# Designing a nanobody against an enterobacterial SH3 protein

A tryptophan stands out on the surface of our target, the ligand-binding protein SH3 from Enterobacteriaceae: the loops CDR1, CDR2 and CDR3 of the starting nanobody all converge on its ring.

Target sequence: MKAVSYPLQTTVKVIRDYRSAYPDPLTIREGERAQISHCDLQWRGWIWVTLESGKAGWAPQQLFTPVSAHQGVCQQPYCAHELTVQTGEQLTVHQSLNGWYLAEKADGDLGWVPQEHVAPV

Starting nanobody: DVQLVESGGGLVQPGGSLRLSCAASGFTVRRSLMSWFRQAPGKEREFIGAIAPGSDRTYYADSEKGRFTISRDNSKNTLYLQMNSLRPEDTAVYYCAAGPRPSFTNDEMYKYWGQGTLVTVSS

Predicted structure:
């Protein structure tokens, strides 16, 4: 009787190419203060944040502790870097937030990929 | 209902200028991230630039920096693309887009699109 084992859900396979041209993506340090905007047509769970440097971008709402209606403090390091991936590639998933995976390519490149572009192996 | 309507395209000689407009309804341009894209015949749709919500901060693709300027008129709820020093390779259908998922340079991530306006640069 041979045992059947199933892969852990920490590995996914790319089922549709995703390309990113996001130059100089937003990077936020733990404890960093940001201005928080709620925008028209905003995707659920994503907020537009602006750092004191003026750098801005989309970030997961869950990462911020509000200090006022329009300001928050980031509770962990965040980088908005996105992966460029090709169909058939395998990725290691580290985190799932708001329809995106934080994932790692075989070469160690770490970044975000839309969950609908991947599937469990 | 969200609508985006581009206008201002046409035939222009190399070295000329055009200003494209994107009239928006169903949302407030000032409170939205909005972008311009273009698609030349036989090519993939490419990012031109974006304007941030709540400010005049703009982002441009490296290839277009310096020739194109994005702006908006909040009283008219309208986005603009000023194009200068036009070249034959700028010939394309130009689109405005709104409602990005948490990426603004990838066209797959926008929910709302206009029908496009054709720009032809030819002598």
């Amino acid at each position: 009787m041979k045992a059947v084992s199933y892969p852990l859900q920490t590995t996914v396979k790319v089922i549709r190419d995703y390309r990113s041209a996001y130059p100089d993506p937003l990077t936020i340090r733990e404890g960093e203060r940001a201005q928080i905007s709620h925008c028209d047509l905003q995707w659920r769970g994503w907020i537009w944040v602006t750092l004191e440097s003026g750098k801005a971008g989309w970030a997961p709402q869950q990462l911020f502790t509000p200090v006022s209606a329009h300001q928050g403090v980031c509770q962990q390091p965040y980088c908005a870097h996105e992966l460029t991936v090709q169909t058939g590639e395998q990725l290691t998933v580290h985190q799932s937030l708001n329809g995106w995976y934080l994932a790692e390519k075989a070469d160690g490149d770490l970044g975000w990929v839309p969950q609908e572009h991947v599937a469990p192996v | 209902d969200v609508q985006l309507v581009e206008s201002g395209g046409g035939l222009v000689q190399p070295g000329g200028s055009l200003r494209l407009s994107c009239a928006a309804s169903g949302f407030t341009v000032r409170r939205s991230l909005m972008s311009w894209f273009r698609q030349a015949p036989g090519k993939e749709r490419e990012f031109i630039g974006a304007i941030a919500p709540g400010s005049d901060r703009t982002y441009y693709a490296d290839s277009e920096k310096g020739r194109f300027t994005i702006s908006r008129d909040n009283s008219k709820n309208t986005l603009y693309l000023q194009m200068n020093s036009l070249r034959p390779e700028d010939t394309a259908v130009y689109y405005c887009a709104a409602g990005p998922r948490p990426s603004f340079t990838n066209d797959e991530m926008y929910k709302y699109w206009g029908q496009g306006t054709l720009v032809t640069v030819s002598s």

That tryptophan is target W48, part of an aromatic surface bordered by acidic residues. Target residues are labelled as such, and all others belong to the binder, numbered sequentially rather than by an antibody scheme. All structures and outcomes are predictions, with no experiment behind them. Each design is built on, and compared with, the best so far, called the template.

## 1. R31Y/Y59L/R101L/M109Q

R31 and R101 form salt bridges with target D40 and E116, respectively. Y59 grazes target W48 and A56, while M109 lies against target Y18, W100 and P114. The design is predicted to weaken binding greatly. No reliable pose emerges. Lost charge pairing is a plausible cause, though no single substitution can be blamed.

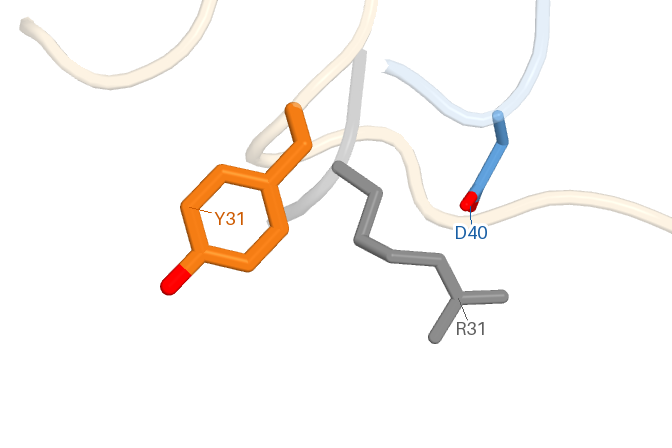
R31Y beside target D40, with the old side chain gray, the new one orange and the target blue. Throughout, dashed lines are the polar contacts of just the one model drawn; the discussion ignores those that don't recur across predictions.

## 2. T105S

T105 in CDR3 only brushes target A21 and Y22. Removing its methyl group is inferior by the score. Serine hydrogen-bonds to the backbone of target A21, so the contacts do not explain the decline.

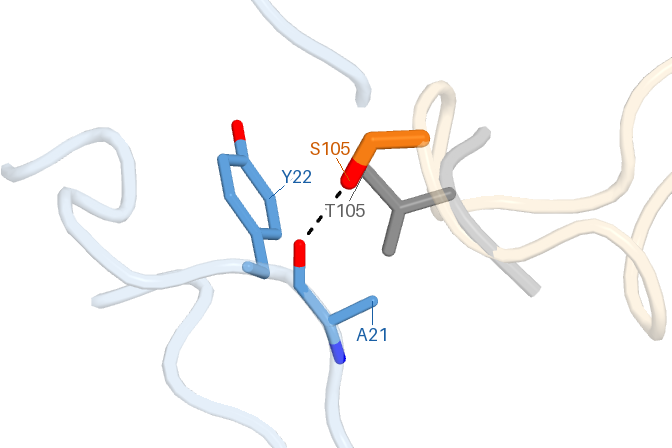
T105S beside target A21 and Y22.

## 3. S103A/T105Y/N106V

In CDR3, S103 hydrogen-bonds to target E82, T105 skims target A21 and Y22, and N106 touches target Y18 while bonding to the backbone of target R19. These substitutions are predicted to destabilize the complex severely, and the binder cannot be placed with confidence. Lost hydrogen bonds or the bulk of tyrosine may be responsible.

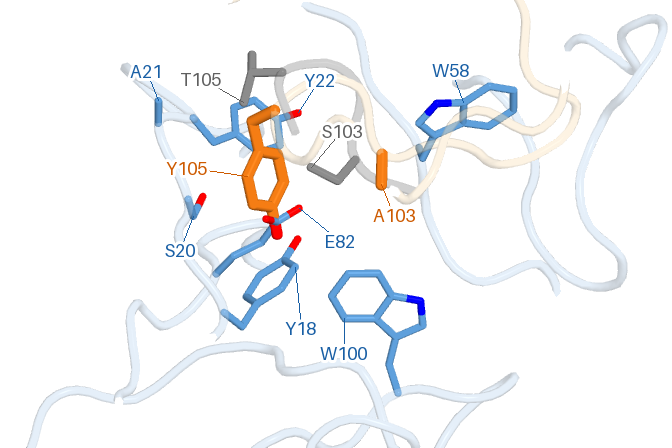
S103A and T105Y, laid onto the template's pose, near target Y22, E82 and W100.

## 4. F27L

The ring of F27 in CDR1 rests on target D40 and L41. Leucine is predicted to diminish binding. It hardly reaches either residue, and P100 loses its packing against target W58. The smaller side chain probably covers this patch less well.

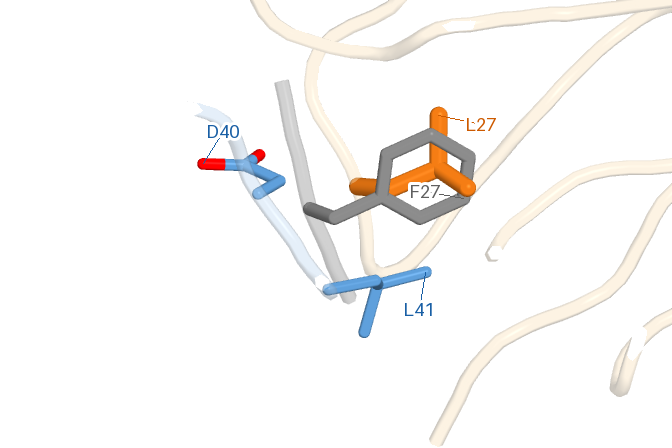
F27L beside target D40 and L41.

## 5. R31S/P53N/F104L

R31 pairs with target D40, P53 sits against target C39 and W48, and F104 meets target Y22 and W48. By the score, the result is far inferior. Without a trustworthy pose, we can only infer that giving up a salt bridge along with nonpolar surface costs too much.

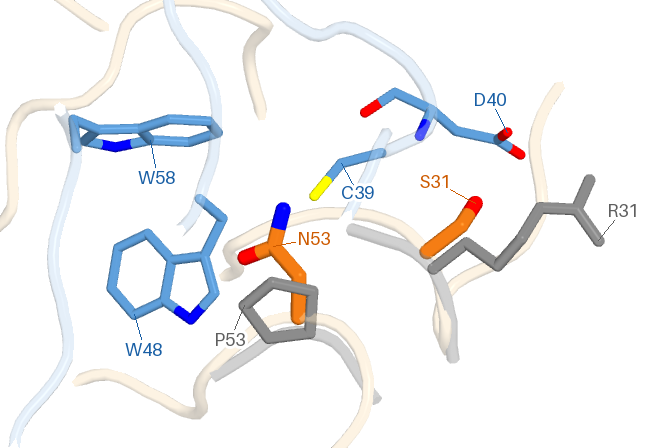
P53N and R31S, laid onto the template's pose, near target C39, D40 and W48.

## 6. F27W/T28W/P53V

F27 covers target D40 and L41, T28 hydrogen-bonds to target D40, and P53 contacts target C39 and W48. Predicted binding weakens sharply, and the pose is uncertain. The tryptophans may crowd CDR1, or CDR2 may need the rigidity of proline.

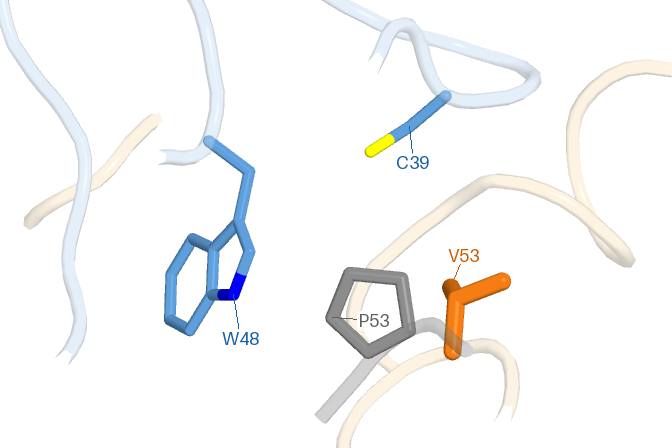
P53V, laid onto the template's pose, near target C39 and W48.

## 7. G54F

G54 in CDR2 has no lasting contact with the target. Phenylalanine here is predicted to strengthen binding. Its ring settles against target S37 and H38, and this added packing apparently outweighs a hydrogen bond lost between T28 and target D40. G54F enters the template.

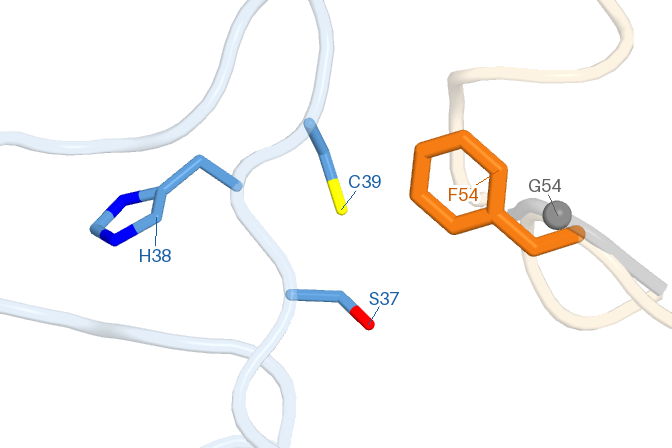
G54F beside target S37, H38 and C39.

## 8. R101K

R101 in CDR3 lies along target W43 and pairs with target E116. With lysine, predicted binding is essentially unchanged. Both interactions persist, and S32 gains a hydrogen bond to the backbone of target D40. Either long, positive side chain seems to serve. The template keeps arginine.

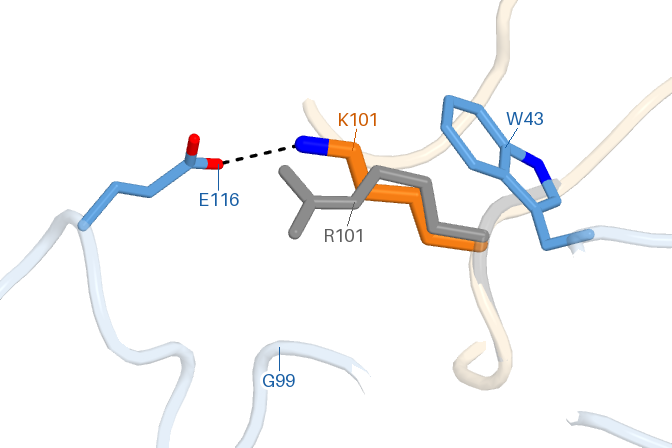
R101K beside target W43 and E116.

## 9. M109F

M109 in CDR3 nestles against target Y18, W100 and P114. The design is level with the template by the score. Phenylalanine touches the same residues, suggesting that this patch accepts either hydrophobic shape. Gains elsewhere, such as E108 meeting target H117, may offset losses, such as P102 leaving target W43 and W58. Methionine stays.

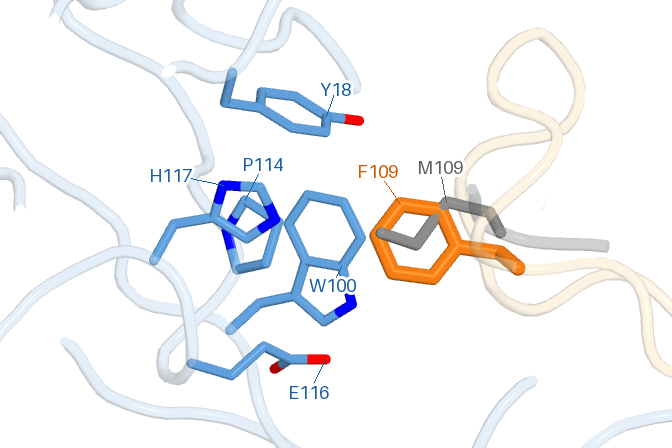
M109F among target Y18, W100 and P114.

## 10. P100A/S103G/T105S

P100 lightly touches target L41, W43 and W58. S103 now hydrogen-bonds to target Y18 and E82, and T105 to the backbone of target A21. Together, these CDR3 substitutions are predicted to stabilize the complex, and all are carried forward.

G103 bonds to target E82 through its backbone, S105 bonds to the backbones of target A21 and Y22, and G99 and K111 gain contact with target W43 as P102 loses it. A more flexible loop may seat itself better. T105S alone was unfavorable in design 2, so either its effect depends on context or its companions compensate.

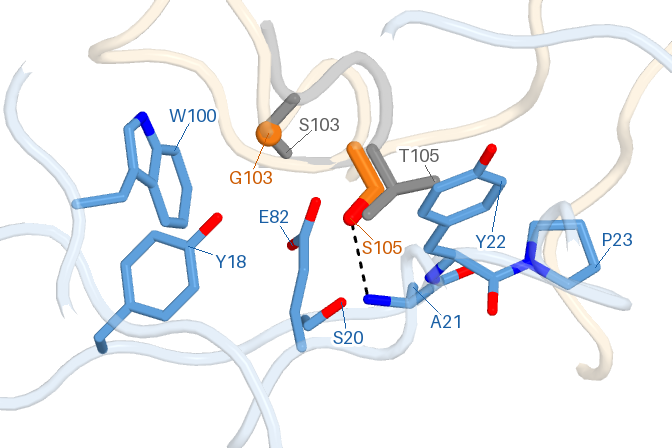
T105S and S103G near target A21, Y22 and E82.

## 11. G103H

G103 engages target E82 with its backbone alone. Histidine proves inferior by the score. It hydrogen-bonds to target E82 and presses against target Y22, A80 and W100, but F54 loses target H38 and C39, and Y59 loses target P23. Filling this space may shift the binder at the expense of CDR2.

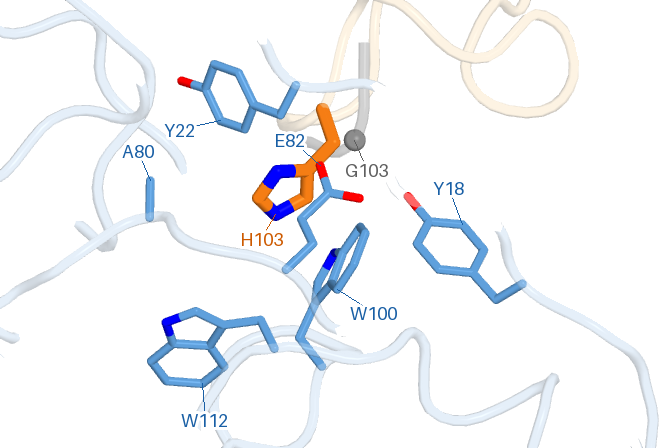
G103H among target Y22, A80, E82 and W100.

## 12. L33F/A52I/S55G/F104W

L33 in CDR1 and A52 in CDR2 lean on target W48, S55 has no stable partner, and F104 in CDR3 rests on target Y22. The combination is predicted to boost binding and becomes the template.

F33, I52 and W104 keep the same partners, while G55 remains free. N106 gains a hydrogen bond to target Y18, although R57 loses target G54 and Y59 loses target W48 and A56. Larger side chains probably cover the target's rings more fully, but the credit belongs to the set.

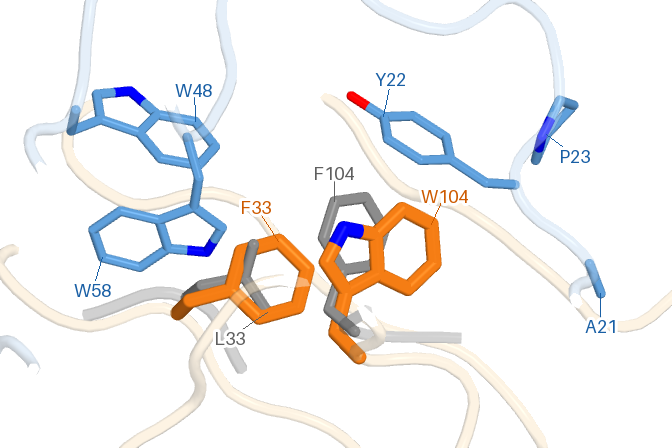
F104W and L33F near target Y22 and W48.

## 13. G99L

The backbone of G99 in CDR3 hydrogen-bonds to target W43. Leucine is predicted to weaken binding. It keeps that bond and adds packing against target L41, Q42 and W43, yet K111 loses target W43 and F27 loses target D40. The new side chain may displace useful neighbors.

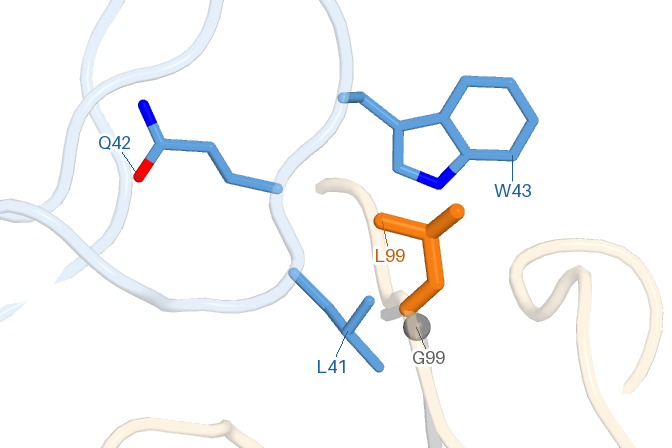
G99L beside target L41, Q42 and W43.

## 14. G103I

G103, with its backbone bond to target E82, now becomes isoleucine. A large destabilization of the complex is predicted. Isoleucine contacts target E82, W100 and W112, but the hydrogen bond disappears, as do the bond from N106 to target Y18 and the contact of F54 with target C39. A branched, nonpolar group against a carboxylate probably fits even less well than histidine, which could still bond to it.

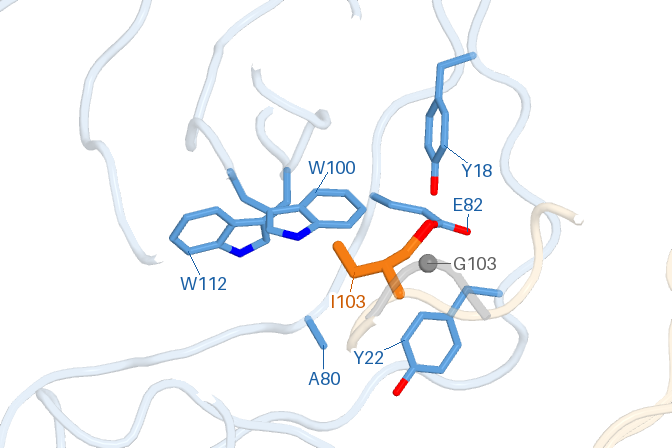
G103I among target E82, W100 and W112.

## 15. F27Y/R31I/R101I/E108Q

F27 lies on target D40 and L41, while R31, R101 and E108 form salt bridges with target D40, E116 and R16, respectively. This design is far inferior by the score and has no dependable pose. As in design 1, removing complementary charges is the likely cause.

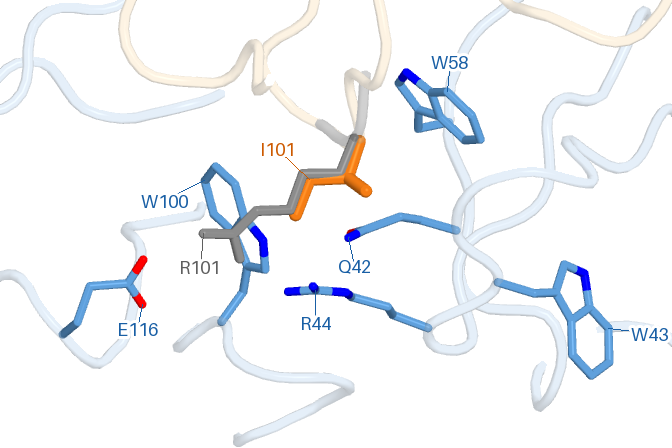
R101I near target W43 and E116.

## 16. R31G

R31 in CDR1 holds target D40 by a salt bridge, packing and a backbone hydrogen bond, and also bonds to the backbone of target H38. Predicted binding diminishes with glycine. Only the backbone bond to target D40 survives at this position, and a regained bond from T28 to that aspartate does not compensate. This single substitution suggests that the arginine side chain itself contributes.

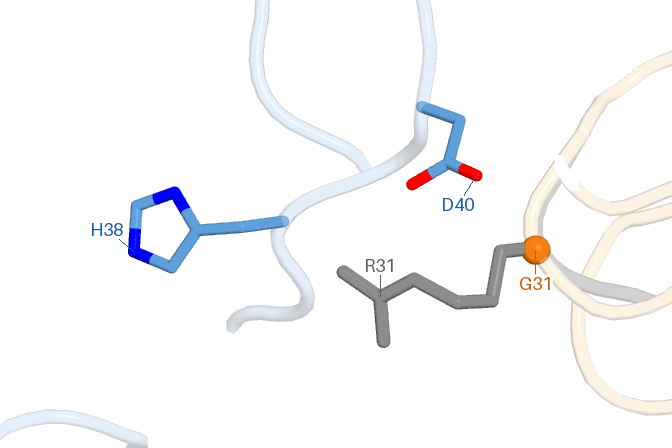
R31G beside target H38 and D40.

## What the predictions favor

Design 12 is the best overall, far superior to the start by the score and with a confidently modelled interface. It carries L33F/A52I/G54F/S55G/P100A/S103G/F104W/T105S.

Final nanobody: DVQLVESGGGLVQPGGSLRLSCAASGFTVRRSFMSWFRQAPGKEREFIGAIIPFGDRTYYADSEKGRFTISRDNSKNTLYLQMNSLRPEDTAVYYCAAGARPGWSNDEMYKYWGQGTLVTVSS

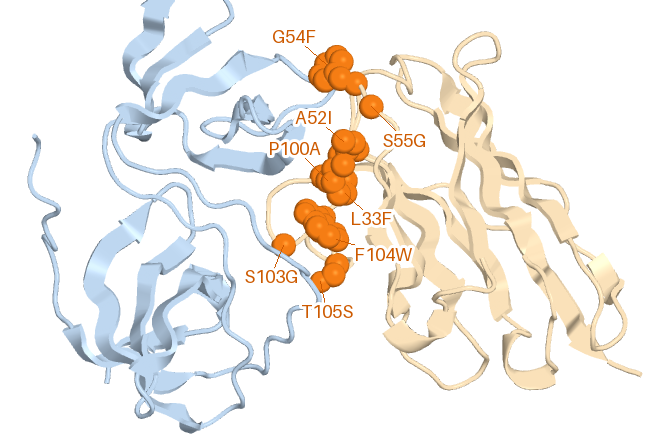
The final complex, with the target pale blue, the binder pale orange and side chains that differ from the start as orange spheres.

The predictions favor generous hydrophobic cover for the target's aromatic surface: F33, I52 and P53 on target W48, W104 on target Y22, P102 among target W46, W58 and W100, and methionine or phenylalanine at binder position 109. Phenylalanine is preferred to leucine at 27 and to glycine at 54, each shown by a single substitution.

They also favor complementary charges: R31 facing target D40, arginine or lysine at 101 facing target E116, and probably E108 facing target R16, though E108 is never changed alone.

In CDR3, they favor glycine at 99 and 103, where the backbone bonds to target W43 and E82. Avoid bulky side chains at these positions, even when they add local contacts, and avoid stripping away the salt bridges, since both are predicted to weaken binding.